Nanobody design against an SCP2 domain-containing protein

The site on this SCP2 domain-containing protein from Pseudomonadota presents helices bearing methionines and a phenylalanine, bordered by loops that carry an asparagine and an aspartate. The chemical problem is to cover a greasy, flexible surface while accommodating the polar groups around it. All structures here, and all gains, losses and unchanged outcomes, are computed rather than measured.

The target sequence is: MAELGDITAIMAANEAFVPGRRIKFDFGADGVILLDGVAATVTNADEAAETTLKMTLDNFKALAKGKLNPTMAFMTGKIKLEGDMALAMQLQAVTAKIKL

The starting nanobody is: DVQLVESGGGLVQPGGSLRLSCAASGFTGRILGEGWFRQAPGKEREFIGAIILENGETYYAVSEKGRFTISRDNSKNTLYLQMNSLRPEDTAVYYCAALVLRGDRYTLTLKIYWGQGTLVTVSS

The two are predicted to dock like this:
């Protein structure tokens, strides 16, 4: 989808990854965004990551625009976390690199 | 272990007011947010509103804005829900919930803890 690819390109241009670590956003049927701090890339490859954050693409966009608070998203079930929670706590720093 | 205890529920007439309390104890972690939910018979649990502990910001479900107010007394570790202009459709079990971060940088967990609920009945 063009919108996912556009978001991915923006995140890649802003180096939106944690060096040495991998975080994956899983949007289900809408695809994924892989923040690959090992390769220093941001892609749509559905590969293993230390932390996976499951949410809808619409909710991801709302988070990135500051229209959805991460604590609220967790409390209302809009984000589901799998894997390393400590890495997930860097989510706000990664999101801050997104200029949507 | 983390315990959340709601109180203040009861029978109230339509148009009345009620204040619910949620006392939190046994925390060995950091509360990131606290909120209120409710569940009417035969319905799914519904979000009412929440407060973010770091900055005190409150968020409400659109349908509840203006009648319900969330506040917190940090010295008593107690969350409040002030409910005004109550209607029969507000009848439900009301739950408080806390999003808690526990552990250290290698064993962190993020979990929602729930109270057992307090019944609010709005009826003549």
């Amino acid at each position: 989808m063009a919108e996912l690819g556009d978001i991915t390109a923006i995140m890649a241009a802003n180096e939106a990854f944690v060096p040495g670590r991998r975080i994956k956003f899983d949007f289900g049927a809408d695809g994924v965004i892989l923040l690959d701090g090992v390769a220093a890339t941001v892609t749509n490859a559905d590969e293993a990551a230390e932390t996976t954050l499951k949410m809808t693409l619409d909710n991801f966009k709302a988070l990135a625009k500051g229209k959805l608070n991460p604590t609220m998203a967790f409390m209302t079930g809009k984000i589901k976390l799998e894997g390393d929670m400590a890495l997930a706590m860097q989510l706000q720093a990664v999101t801050a690199k997104i200029k949507l | 272990d983390v315990q959340l205890v709601e109180s203040g529920g009861g029978l109230v007439q339509p148009g009345g007011s009620l204040r619910l309390s949620c006392a939190a104890s046994g925390f060995t972690g950091r509360i990131l947010g606290e909120g209120w939910f409710r569940q009417a018979p035969g319905k799914e649990r519904e979000f009412i509103g929440a407060i973010i502990l770091e900055n005190g910001e409150t968020y409400y479900a659109v349908s509840e804005k203006g009648r319900f107010t969330i506040s917190r007394d940090n010295s008593k570790n107690t969350l409040y829900l002030q409910m005004n202009s109550l209607r029969p459709e507000d009848t439900a079990v009301y739950y408080c919930a806390a999003l808690v971060l526990r552990g250290d940088r290698y064993t962190l967990t993020l979990k929602i803890y729930w109270g057992q609920g307090t019944l609010v009945t709005v009826s003549s």

Numbering runs sequentially along each chain, not by an antibody scheme, and residues belong to the binder unless labelled as the target's. At the start, framework F47 and CDR2 residues A50, I52 and Y59 gather around target M72. In CDR3, L99, L108, L110 and I112 together cover target T71, F74, M75, M85 and A86.

The first variant, R105->G in CDR3, leaves predicted affinity about the same. The arginine only grazes target A86 and the glycine makes no lasting contact, so there seems little to lose. The starting design remains the running best.

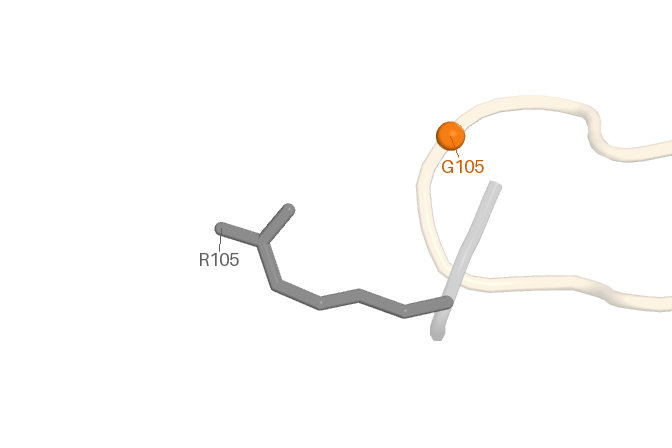
R105->G, with the old binder laid onto the new pose, the old side chain gray and the new orange; target residues, blue in close-ups, are too distant to appear. Dashes in these pictures mark polar contacts in a single prediction; the description keeps to bonds found in a majority of the models.

E34->D/Y59->F/L99->Y/I112->L is expected to reduce affinity and is not kept. Beforehand, Y59 lies against target N69 and M72, while L99 and I112 share target M75. The variant cannot be placed reliably, so its contacts offer no explanation.

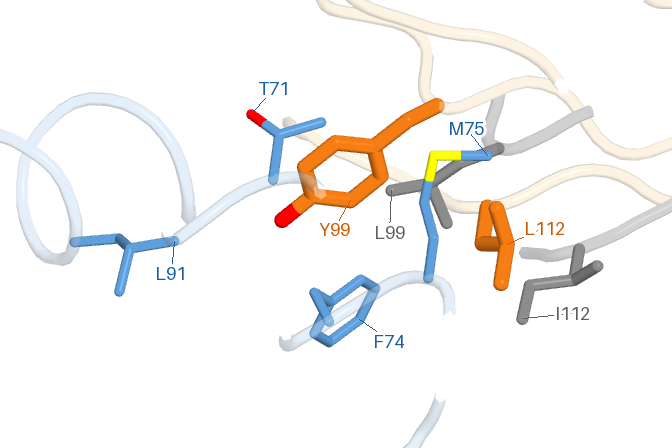
L99->Y and I112->L with target T71, F74, M75 and L91.

With L32->S/E34->W/I52->T/L99->R, the modelled interface deteriorates sharply. No dependable binding arrangement emerges. Putting a charge where L99 meets target F74 and M75 is a plausible cost, but the other replacements may contribute.

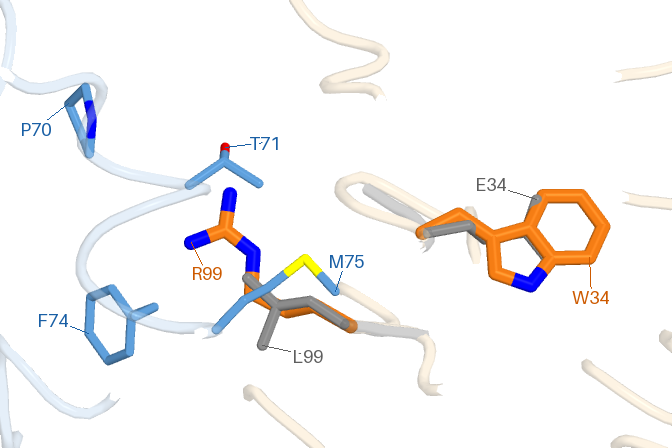
L99->R and E34->W, laid onto the earlier pose, with target P70, T71, F74 and M75.

L99->M/L108->V/L110->W is expected to reduce affinity greatly. These CDR3 leucines cover target F74, M75 and M85, and the position of their replacements is uncertain. All remain hydrophobic, which suggests that shape matters as well as greasiness.

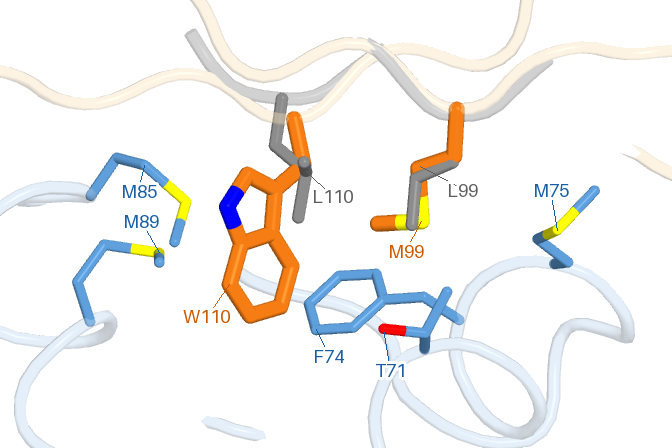
L110->W and L99->M, laid onto the earlier pose, with target F74, M75, M85 and M89.

I52->D in CDR2 is expected to enhance affinity. The isoleucine rests against target N69, T71 and M72, whereas the aspartate hydrogen-bonds to target N69. Y59 gains a hydrogen bond to the same asparagine, although F47 loses contact with target M72. A short carboxylate is a good partner for an amide, and this polar pairing appears to outweigh the lost packing. The variant becomes the running best.

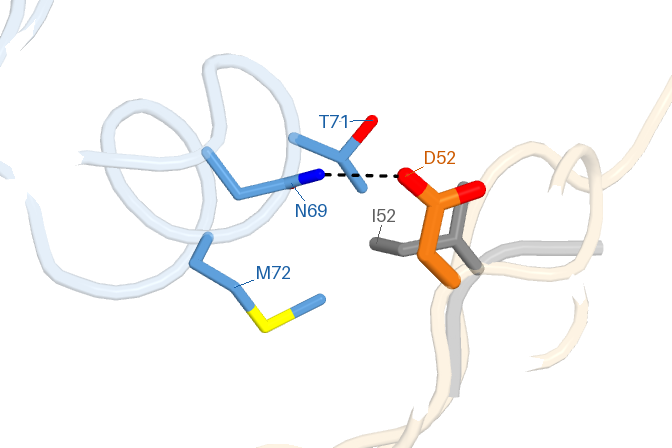
I52->D with target N69, T71 and M72.

Under Y59->I/A97->Y/L108->K, the modelled interface deteriorates. I59 touches target M72 and T76 but cannot keep the tyrosine's hydrogen bond to target N69, which E57 now engages. Y97 bonds to the backbone of target M75, and K108 trades packing on target M85 and A86 for target M89 and a backbone bond with target A86. Meanwhile A50 leaves target M72 and I112 leaves target M75. The new bonds apparently do not repay these losses.

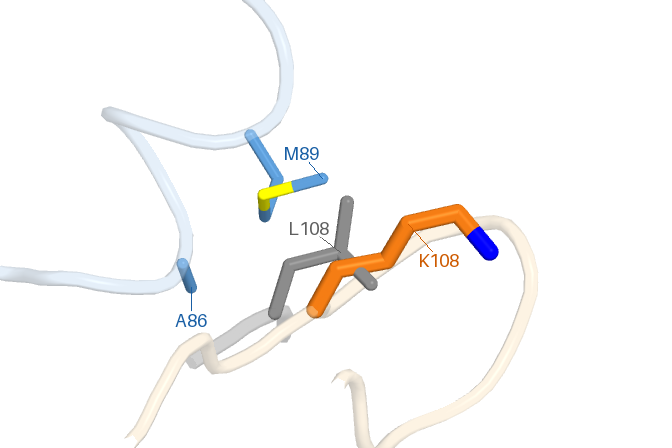
L108->K with target A86 and M89, the old binder laid onto the new pose.

For L32->H/G33->M/D52->H/L108->F, a large reduction in affinity is expected. The variant removes the aspartate that bonds to target N69 and adds bulk at G33, close to target T71 and M75. Either could hurt, but the modelled placement is too uncertain to tell.

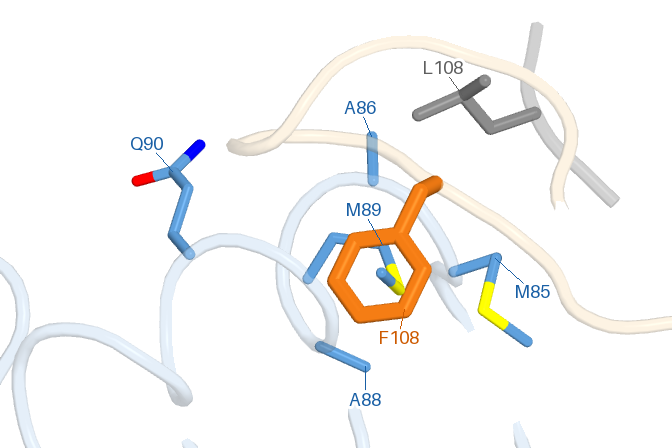
L108->F, laid onto the earlier pose, with target M85, A86 and M89.

With Y106->G/T107->R/L110->P/I112->R, all in CDR3, the modelled interface improves. R107 reaches target G83 and D84, where threonine had no stable contact. P110 retains the leucine's contacts with target F74 and M85, and R112 still lies along target M75 while adding a hydrogen bond to its backbone. Arginine may suit this edge because it combines a hydrocarbon stem with a polar tip. Position 106 has no steady partner before or after. Elsewhere, F37 meets target M75, D52 meets target T71, and L101 takes over from L108 in packing against target M85. No replacement can be credited alone, and all four join D52 in the running best.

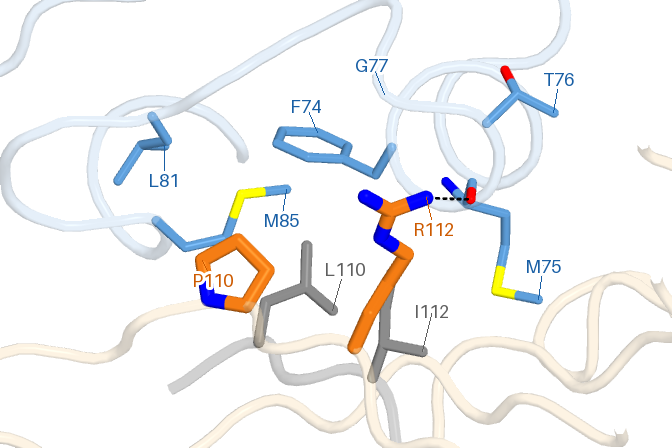
L110->P and I112->R with target F74, M75, L81 and M85.

L32->M/L101->Y/L108->F is expected to reduce affinity substantially. Position 32 skims target T71 either way, but Y101 loses the leucine's contact with target M85. In the running best, the L108 backbone hydrogen-bonds to target D84 and M85, whereas F108 hardly reaches the surface. The aromatic rings may displace the loop, and a new salt bridge from R107 to target D84 does not compensate.

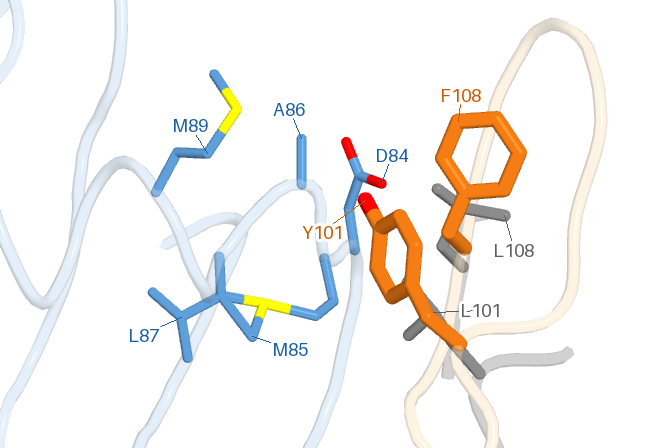
L108->F and L101->Y with target D84, M85, A86 and M89.

With L99->W alone, the modelled interface deteriorates markedly. Tryptophan still touches target F74 and M75 but loses target T71. Its neighbours suffer too: F37 and R112 stop packing against target M75, and P110 against target F74. The large ring probably props apart surfaces that leucine allows to close.

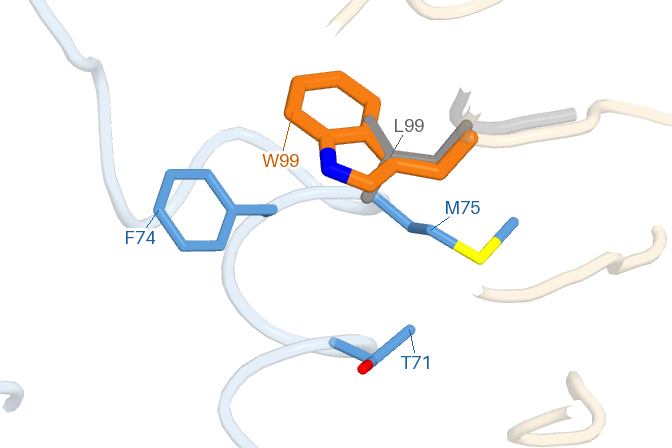
L99->W with target T71, F74 and M75.

G33->A/E57->I/G103->R is expected to enhance affinity. In CDR1, A33 brushes target M72 as well as the glycine's neighbours, target T71 and M75. A50 gains target M75, while P110 loses target M85. Positions 57 and 103 make no lasting contact in either form, so the contacts explain the gain only weakly. All three replacements pass into the running best.

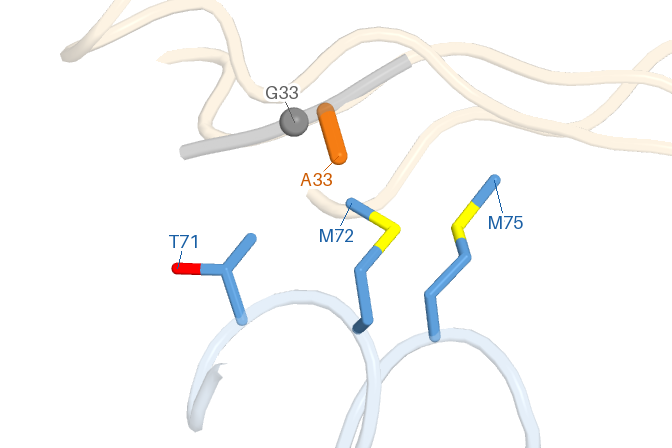
G33->A with target T71, M72 and M75.

A33->D/D52->E/G106->S/P110->A makes the modelled interface deteriorate severely, leaving no trustworthy arrangement. Possible causes include a charge beside target M72 and M75, a longer acid facing target N69, and loss of the proline ring against target F74 and L81.

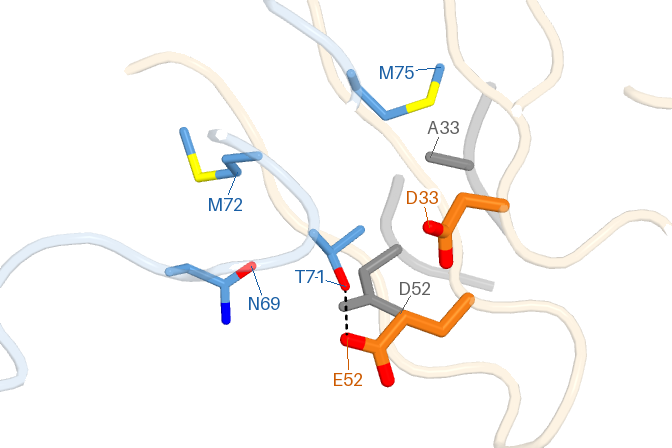
D52->E and A33->D with target N69, T71, M72 and M75.

After I31->V/E54->S/T58->I, expected affinity is essentially unchanged. None of these CDR1 and CDR2 positions holds the target before or after. P110 regains target M85, but the running best stays as it is.

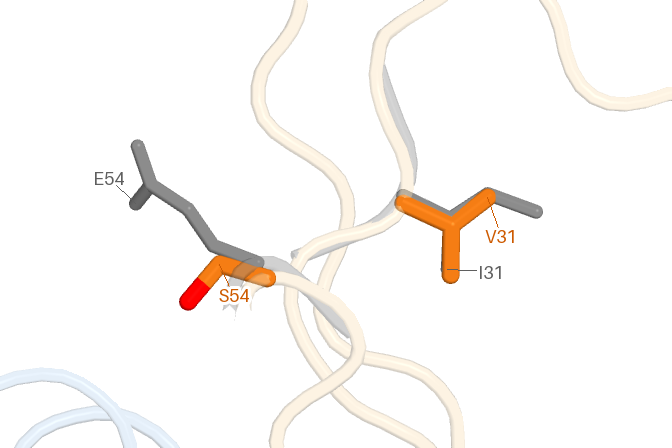
I31->V and E54->S, with no target residue near enough to draw.

E34->I/G35->W/P110->W/R112->F is expected to reduce affinity steeply. No reliable geometry is available. Phenylalanine cannot reproduce an arginine side chain's hydrogen bonding, and the added aromatic rings may crowd target F74 and M75, where P110 and R112 sat.

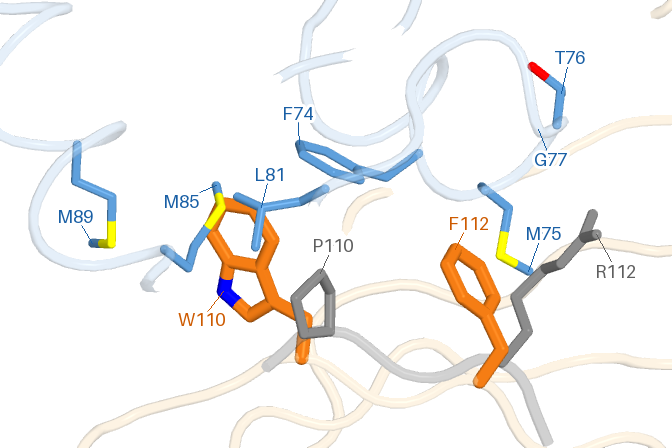
P110->W and R112->F, laid onto the earlier pose, with target F74, M75, L81 and M85.

With A50->L/L99->I/G106->L/P110->L, the modelled interface deteriorates. L50 adds target T71 to the alanine's contacts, and F47 regains target M72. I99 keeps target F74 and M75, L110 exchanges target L81 for M85, and L106 has no steady partner. However, D52 and Y59 both lose their hydrogen bonds to target N69. The larger residue at 50 may disturb this nearby pair, though its effect is not isolated.

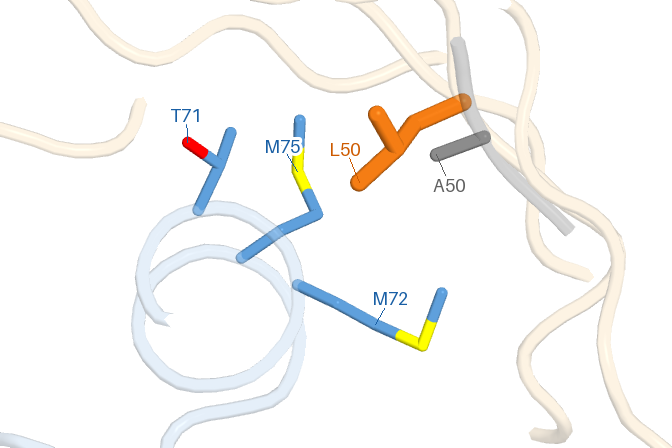
A50->L with target T71, M72 and M75.

R30->I/I51->R/A98->V has little effect on predicted affinity and is not carried forward. In both forms, position 30 stays off the target, while 51 and 98 only skim target M72 and M75, respectively.

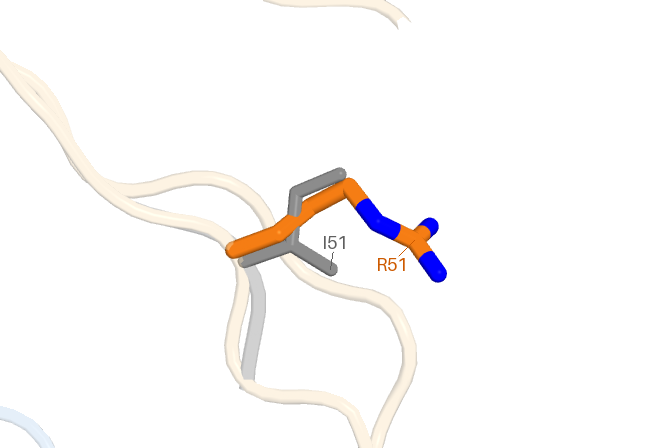
I51->R, with no target residue near enough to draw.

R105->D likewise leaves the modelled interface about as good as before. Neither residue engages the target steadily. Together with the earlier glycine result, this suggests that charge here matters little.

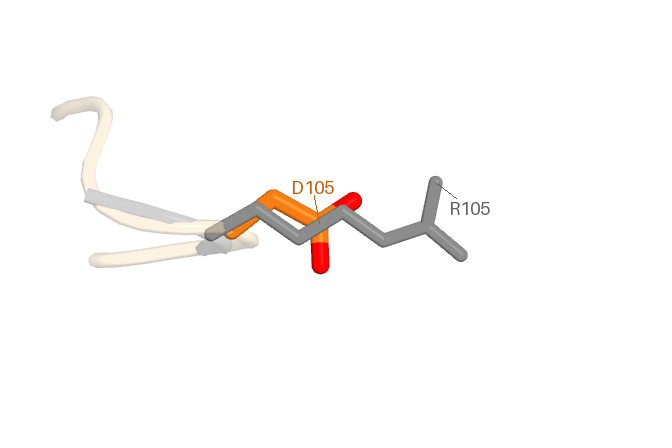
R105->D, with no target residue near enough to draw.

The overall best design carries G33->A/I52->D/E57->I/G103->R/Y106->G/T107->R/L110->P/I112->R. It is expected to have much greater affinity than the start, although its modelled interface is only moderately certain.

Its sequence is: DVQLVESGGGLVQPGGSLRLSCAASGFTGRILAEGWFRQAPGKEREFIGAIDLENGITYYAVSEKGRFTISRDNSKNTLYLQMNSLRPEDTAVYYCAALVLRRDRGRLTPKRYWGQGTLVTVSS

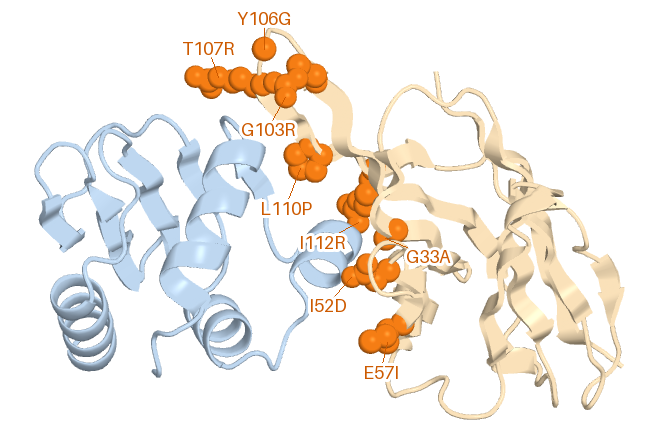
The final complex, with the target pale blue, the binder pale orange and side chains that differ from the start as orange spheres.

The predictions favor a close-fitting hydrophobic centre with hydrogen bonds at its edges. Small A50 covers target M72 and M75, L99 covers target F74 and M75, P110 meets target F74 and L81, and L101 meets target M85. Framework aromatics F37 and F47 add contacts with target M75 and T76. At one edge, aspartate at 52 and tyrosine at 59 pair with target N69, and the aspartate is the only replacement shown to help on its own. At the others, R107 and the L108 backbone follow the target from G83 to M85, and R112 bonds to the backbone of target M75.

The predictions disfavor tryptophan at 99 most clearly. Evidence from combined replacements also argues against aromatic bulk at 101, 108 and 110, a large or charged residue at 33, and extra packing bought at the cost of the bonds to target N69. Peripheral positions such as 30, 31, 54, 58 and 105 appear to tolerate change.